A binder at this site must cover exposed nonpolar groups while accommodating the charged and polar ones beside them. The target, a bacterial protein of the nuclear transport factor 2 family, presents both kinds on a surface assembled from helices, strands and loops. The binder is a 70-residue helical miniprotein. All structures and binding effects described here are inferred by computation, and none has been observed experimentally.

Target sequence: MTRHSSAAQSVASAVHTRLLTNRQVVEDFLDLINREGRVRDAFERHVGEEYIQHSPGVANGREAAIELLTGFVSSPGFAPVVKRIVSDHDVVVTFMHLVIDSHPGGLAVVDIWRLNDSKIVEHWDVVQAVPSTSANGNSMF

Starting binder sequence: SRREKERKLKMLKEMLKEVAKKFDAMEKRVKKGKGSSKDKKKALRKIRAKRFPIQFFLNLAILQVEAELQ

The predicted pose of the binder on its target:
């Protein structure tokens, strides 16, 4: 093992990281799920061995998340629309309007994703039903 | 009112029990029924795809009412 060999591995790792930012990882993860319905593939590609879940409505672990999201993508009227994505250091935050027939106004969902070495390893969310009225007259989006 | 929230909480918990009972029965029937392992796995995935979003929303509703009653 030489310094050149170690430097070459570092360059290859840097090129890989340059190809996908943390934001791009989450974008591709959500695209696989929301547009393509490929939930298990999305987890295999982008989720690390550890997956720490903080959403109180779902059981801990990768399999529970996969089963839940597979249910969502199969649900009548499922048509999520990502409204904002913010990335800072190891965290990506997504804000979306989850259109789904079970909820006439849809849901406002904020997801917080933590990444390590370009893999998703931790998840939080806040979920709120979209009300039909507003004190300010603006949509939630 | 607190009484209305307590009634709602009781109703939601009963709904979750009934939903779980219904889906448990559906899954048991698939597991004990005829068919290849591949066919059974496919049928279970369909049942669970309906089950888990329903349970997710019930869990969140229960937790929200519990928080309001603290």
């Amino acid at each position: 093992m030489t310094r050149h060999s170690s430097a070459a591995q570092s360059v290859a790792s840097a090129v890989h990281t340059r190809l996908l930012t943390n934001r791009q990882v989450v974008e591709d993860f959500l695209d696989l799920i929301n547009r393509e319905g490929r939930v298990r593939d999305a987890f295999e590609r982008h989720v690390g061995e550890e997956y720490i879940q903080h959403s109180p409505g779902v059981a801990n672990g990768r399999e529970a998340a996969i089963e839940l999201l597979t249910g969502f993508v199969s649900s009548p009227g499922f048509a999520p629309v990502v409204k904002r994505i913010v990335s800072d250091h190891d965290v990506v935050v997504t804000f979306m309007h989850l259109v789904i027939d079970s909820h006439p106004g849809g849901l406002a969902v904020v997801d917080i994703w933590r990444l390590n070495d370009s893999k998703i390893v931790e998840h939080w969310d806040v979920v709120q039903a979209v009300p039909s009225t507003s004190a300010n007259g603006n949509s939630m989006f | 009112s607190r009484r209305e929230k307590e009634r709602k909480l009781k109703m939601l918990k009963e709904m979750l029990k009934e939903v779980a009972k219904k889906f448990d029965a559906m899954e048991k029937r698939v597991k004990k029924g005829k068919g290849s392992s591949k066919d059974k796995k496919k049928a279970l995935r369909k049942i669970r795809a309906k089950r888990f979003p329903i349970q997710f929303f019930l869990n969140l509703a229960i937790l929200q009412v519990e928080a309001e009653l603290q």

The binder's second helix supplies the starting interface. Its F52, P53, F56 and F57 cover a patch built around target L68, G71 and F72. At one end, binder R48 forms a salt bridge with target E67; at the other, binder N59, L60 and L63 lie along the loop bearing target P56 and G57. Each round mutates the working design, the best binder so far, and is judged against it.

## Round 1: Isoleucine, glycine and arginine

For the F52->I + P53->G + F56->R variant, the predicted strength of binding shrinks sharply. No reliable pose emerges. The original residues cover target L68 and F72, so removing their rings and introducing a charge plausibly dismantles a hydrophobic core.

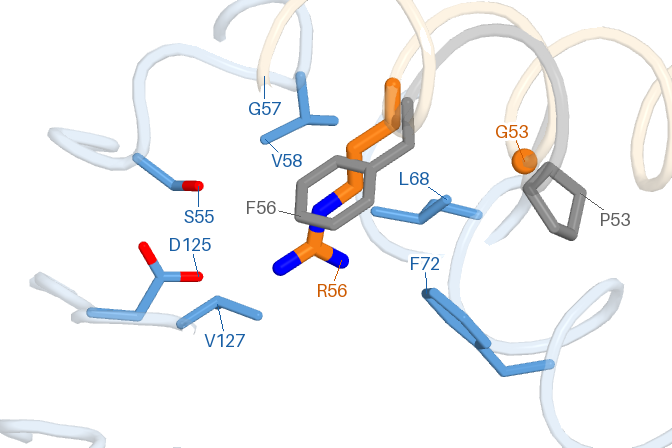
F56->R and P53->G, overlaid on the earlier pose near target L68 and F72, with old side chains gray, new ones orange and target residues blue. Only one of the repeated predictions is pictured each time, with dashes for its possible hydrogen bonds; the description keeps to bonds found in a majority of the models.

## Round 2: Relocating an arginine

R48->I + F57->R is predicted to be a strongly affinity-reducing change. The model cannot place this variant with confidence. Isoleucine cannot keep the salt bridge to target E67, and arginine puts a charge where phenylalanine met target F72, H103 and L107. Either could be costly.

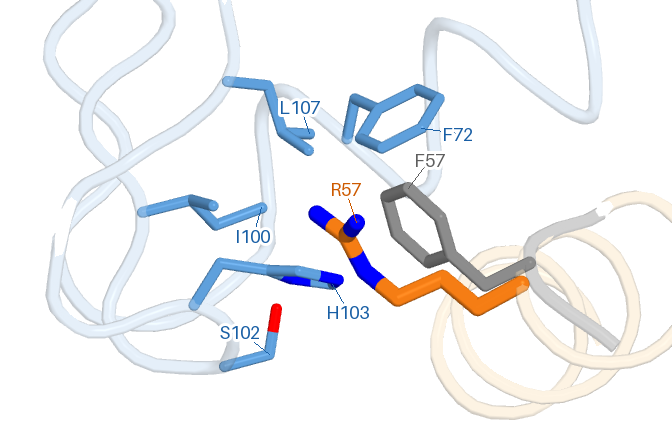
F57->R overlaid on the earlier pose near target F72, H103 and L107.

## Round 3: Two histidines

If R48->H + A49->H is made, the binder is expected to bind worse. Binder H48 packs and hydrogen-bonds with target E67, while H49 reaches target E67 and T70, which alanine scarcely approached. These additions may not repay the lost salt bridge and binder L60's separation from target G57.

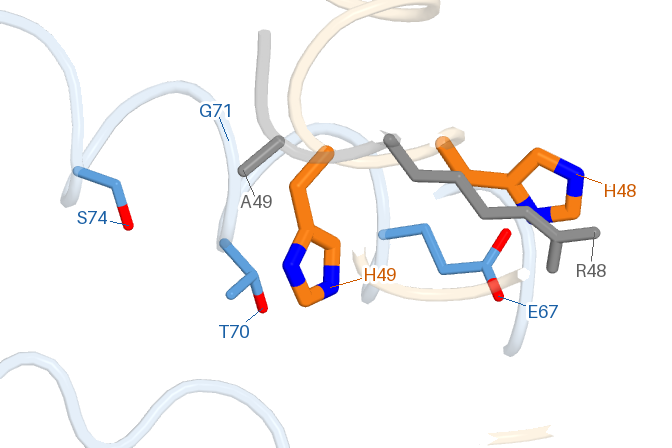
R48->H and A49->H beside target E67 and T70.

## Round 4: Two glutamines

F57->Q + N59->Q is expected to lower affinity greatly. The binding geometry becomes uncertain. Position 59, which lay against target G57, merely lengthens its amide. The likelier burden is at binder position 57, where a polar group replaces the ring covering target F72 and L107.

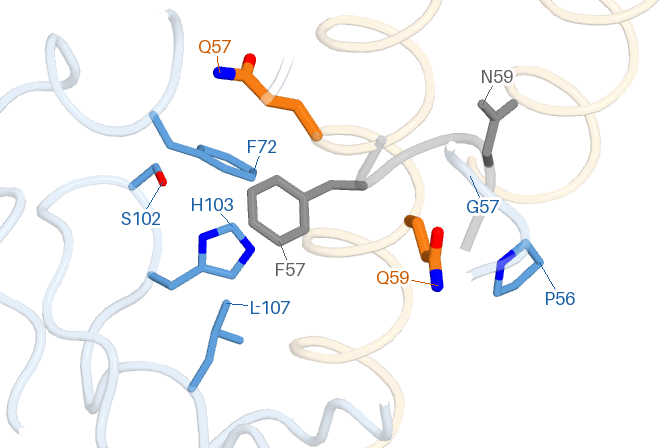
F57->Q and N59->Q with target G57, F72, H103 and L107.

## Round 5: Asparagine and glutamate

Of the working design and the F56->N + F57->E variant, the better predicted binder is the working design, by far. No dependable complex is found. Both phenylalanines rested on target F72, and their polar replacements would probably shed water there without finding compensating partners.

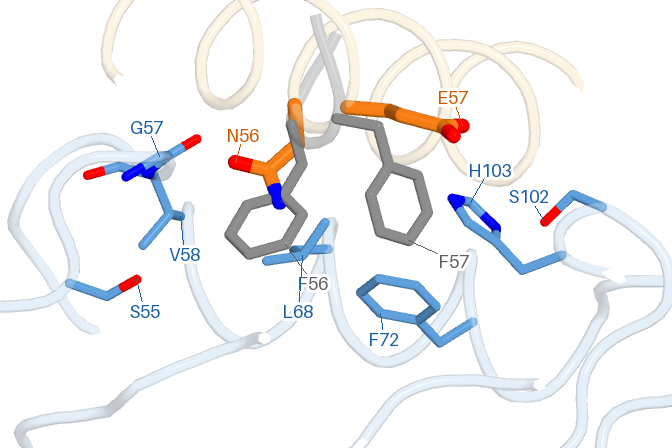
F56->N and F57->E overlaid on the earlier pose around target L68, F72 and H103.

## Round 6: Tyrosine, aspartate and methionine

Calculations indicate that F52->Y + P53->D + L60->M strongly disfavors complex formation. The pose is unresolved. The mutations at binder positions 52 and 60, beside target L68 and P56 respectively, are fairly conservative. Aspartate is the chief suspect, since it brings a charge where proline touched target G71 and F72.

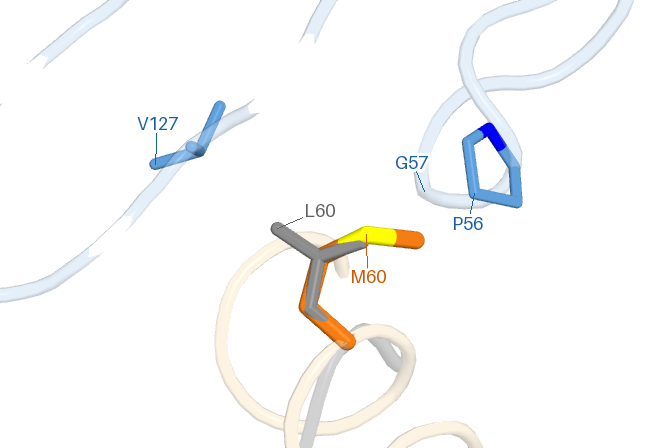
L60->M overlaid on the earlier pose near target P56, G57 and V127.

## Round 7: Serine and aspartate

With A49->S + P53->D, computed binding strength falls steeply. Again there is no trustworthy pose. Binder A49 only grazed target T70, G71 and S74, so this second loss involving aspartate suggests that the surface at target G71 and F72 tolerates a carboxylate poorly.

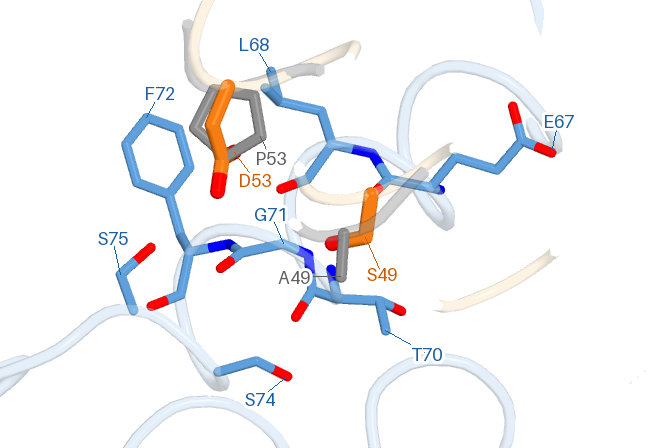
P53->D and A49->S overlaid on the earlier pose near target T70, G71 and F72.

## Round 8: Isoleucine and aspartate

A49->I + A61->D is an affinity-enhancing change in the model, and becomes the working design. Binder I49 fills space against target E67 and T70, while D61 hydrogen-bonds to target H103, where alanine had no lasting contact. Either may contribute.

The surrounding contacts also shift. Binder R45 gains a salt bridge to target E63, although it approaches the like-charged target R40. Binder R48 exchanges its salt bridge with target E67 for packing, and binder L60 and L63 release target G57 and P56, respectively.

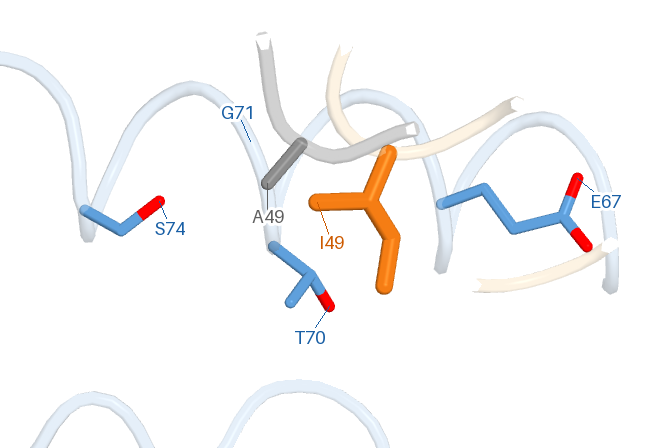
A49->I beside target E67, T70 and G71.

## Round 9: Serine and leucine

If F52->S + F57->L is made, the binder is predicted to bind better, and both mutations are carried forward. Binder S52 keeps target L68 but relinquishes target A64 and E67. Binder L57 keeps target F72 and H103 while leaving I100 and L107. Lost contacts do not explain a gain, though smaller side chains may let the helix seat more comfortably.

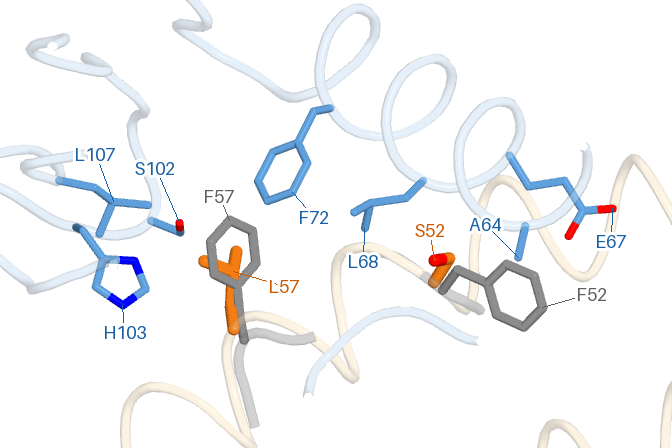
F52->S and F57->L with target E67, L68, F72 and H103.

## Round 10: Tryptophan and tyrosine

R48->W + L57->Y is expected to reduce affinity substantially. Binder W48 packs on target E67 as arginine did, and Y57 adds target I100 and L107 to leucine's contacts. Broader coverage is therefore no guarantee. Losing the positive charge near target E67, or burying a hydroxyl, could outweigh it.

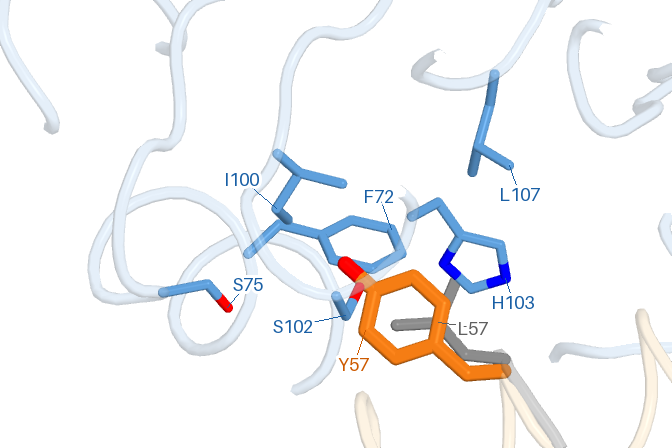
L57->Y among target F72, I100, H103 and L107.

## Round 11: Glycine, isoleucine and serine

Between the working design and the D24->G + Q55->I + L63->S variant, the prediction favors the variant, which becomes the new working design. None of these positions, 24 in the first helix and the others in the second, holds a steady target contact before or after.

The effect appears indirect. Binder R48 regains its salt bridge to target E67, R45 packs on that same glutamate, and D61 packs against target H103, while binder L60 loses target L107. Which mutation causes this adjustment is unknown.

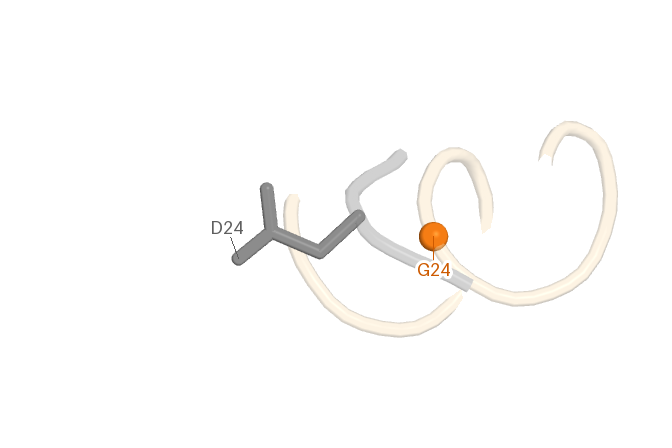
D24->G, with no target residue near enough to be drawn.

## Round 12: Arginine and asparagine

Calculations find K31->R + K32->N roughly neutral toward complex formation, and it is not adopted. Both positions lie in the binder's first helix and stay clear of the target, consistent with their tolerance of other polar residues.

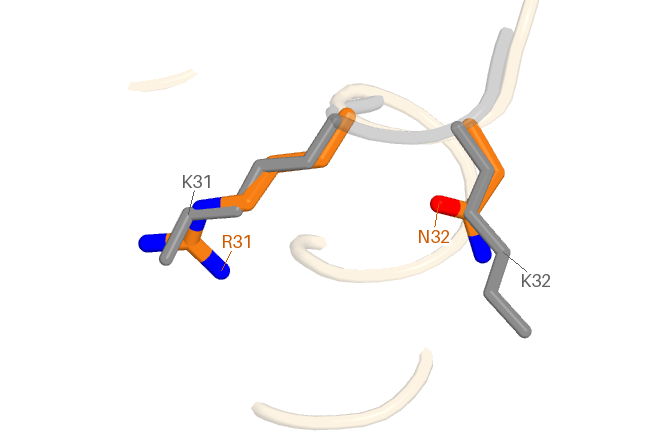
K31->R and K32->N, with no target residue close enough to show.

## Round 13: Leucine and glutamate

For the I49->L + D61->E variant, modelled binding strength drops greatly. Binder L49 still touches target E67 and T70, but E61 loses aspartate's hydrogen bond and packing with target H103. The charge is unchanged, suggesting that reach matters. Binder R45 also leaves target E67, and a new hydrogen bond from binder Q64 to the backbone of target V127 evidently does not compensate.

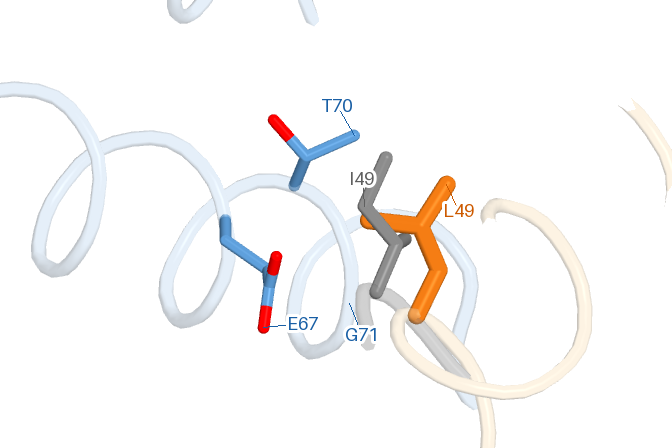
I49->L beside target E67, T70 and G71.

## Round 14: Lysine and isoleucine

R45->K + L60->I is computed to be an approximately affinity-neutral change, so the working design stands. Binder I60 covers target V127 as leucine did. Binder K45 loses arginine's contacts with target E63 and E67 while remaining near target R40. Those contacts may be worth little, unless the isoleucine offsets their loss.

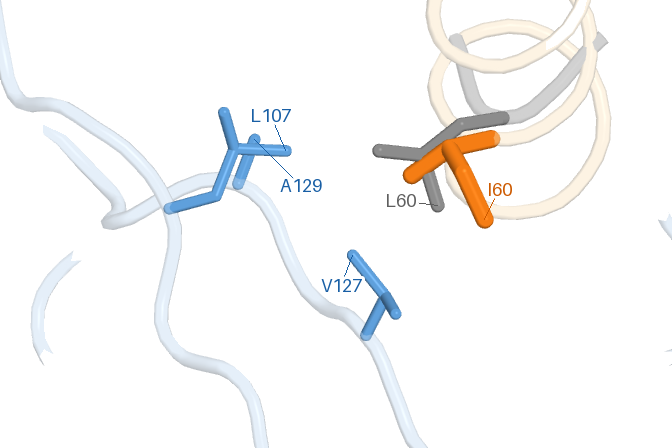
L60->I near target L107, V127 and A129.

## Round 15: Leucine and asparagine

If I49->L + L57->N is made, the binder is expected to bind much worse. Binder L49 preserves its contacts with target E67 and T70. Binder N57 stays against target F72 and H103 and hydrogen-bonds to S102, but gives up target L107, which binder L60 now touches. Binder R45 and D61 also lose some packing. An amide seems a poor substitute for hydrocarbon here, although the leucine may share responsibility.

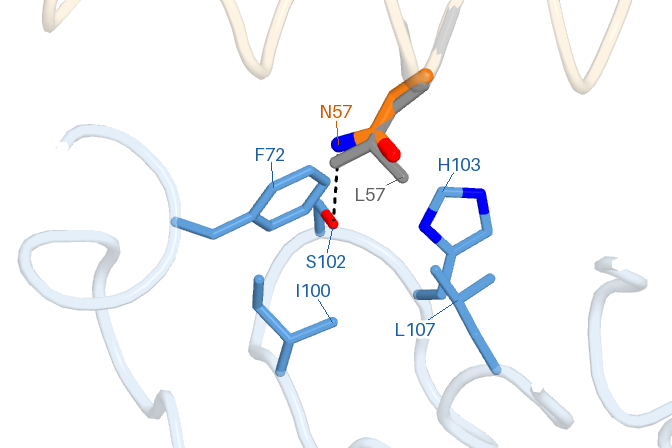
L57->N with target F72, S102, H103 and L107.

## Round 16: Asparagine and threonine

R45->N + D61->T is expected to lower affinity. Neither new residue holds a steady contact, so the links to target E63 and H103 disappear together. Target E67 loses binder R45 and I49 but gains S52. Since round 14 tolerated losing the arginine's salt bridge, the histidine contact is the more plausible cost.

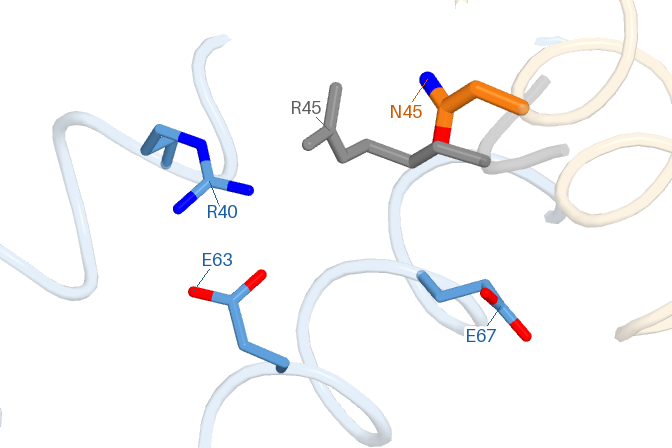
R45->N near target R40, E63 and E67.

## Round 17: Lysine and leucine

Of the working design and the R48->K + I49->L variant, the better binder in the model is the working design. Binder K48 retains the salt bridge to target E67, and L49 still packs on target E67 and T70. Only binder R45's packing on target E67 goes, which explains little. Leucine at 49 has accompanied a loss each time, hinting that isoleucine's branching fits better, but it is never tested alone.

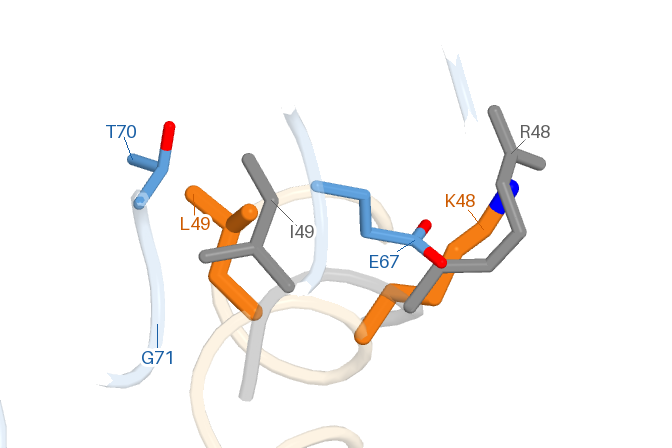
R48->K and I49->L beside target E67 and T70.

## Round 18: Histidine and arginine

Calculations show P53->H + L60->R weighing heavily against complex formation. Binder H53 keeps proline's contacts with target G71 and F72 and hydrogen-bonds to S75. Binder R60 stays on target V127, adding a hydrogen bond to target S55 and a salt bridge to D125, while binder F56 loses target G57. The new polar bonds may fail to repay the cost of stripping water from these larger groups.

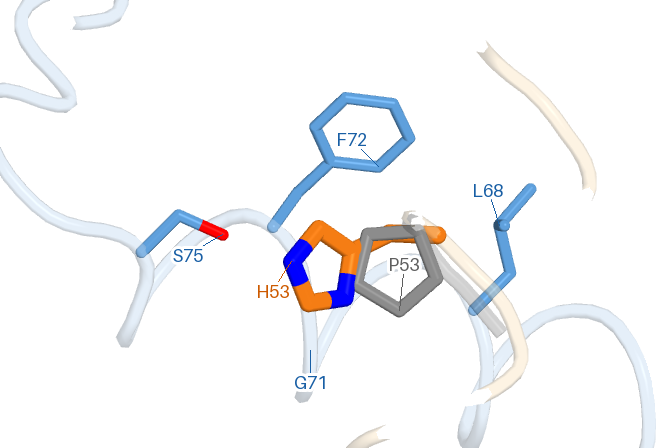
P53->H beside target G71, F72 and S75.

## Round 19: Leucine and valine

For the F56->L + L57->V variant, the predicted strength of binding shrinks. Both side chains remain on target F72, but binder L56 no longer reaches target V127, and V57 falls short of target L107. Binder P53 gains target L68. Nonpolar character alone seems insufficient without the length to reach the target's strands.

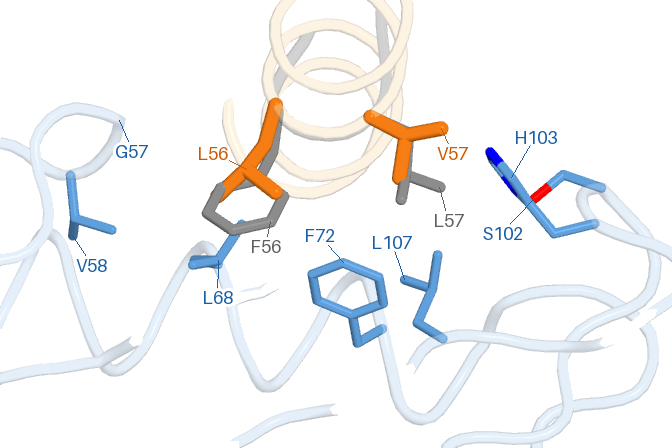
F56->L and L57->V with target L68, F72, H103 and L107.

## What the target asks of a binder

The best design comes from round 11 and is predicted to bind far better than the start. It carries D24->G + A49->I + F52->S + Q55->I + F57->L + A61->D + L63->S, and its interface is modelled with confidence.

Final binder sequence: SRREKERKLKMLKEMLKEVAKKFGAMEKRVKKGKGSSKDKKKALRKIRIKRSPIIFLLNLDISQVEAELQ

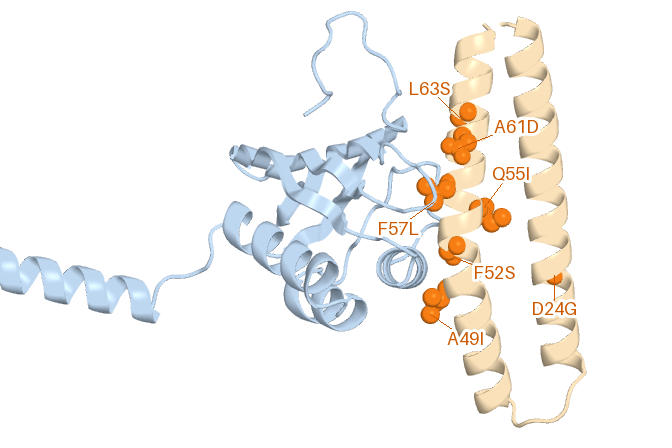
The whole final complex, with the target pale blue, the binder pale orange and side chains that differ from the start as orange spheres.

The predictions favor a nonpolar center around target F72. In the binder, this means compact P53 against target G71, aromatic F56 spanning target G57, L68 and V127, and L57 reaching target H103 and L107. A small serine suffices at binder position 52, and either leucine or isoleucine at 60 can cover target V127.

At the edges, they favor binder I49 against target E67 and T70, R48 paired with target E67, and the short carboxylate of D61 at target H103. Binder R45 pairs with target E63 but appears more replaceable, and binder Q64 adds a hydrogen bond to the backbone of target A129.

They disfavor charged or polar groups at binder positions 53, 56 and 57, shortening 56 and 57 together, and apparently conservative swaps at 49 and 61. Because mutations always came in groups, these preferences remain inferences. Across the series, the predictions reward a well-fitted hydrophobic center with polar partners at its rim more consistently than they reward added contacts.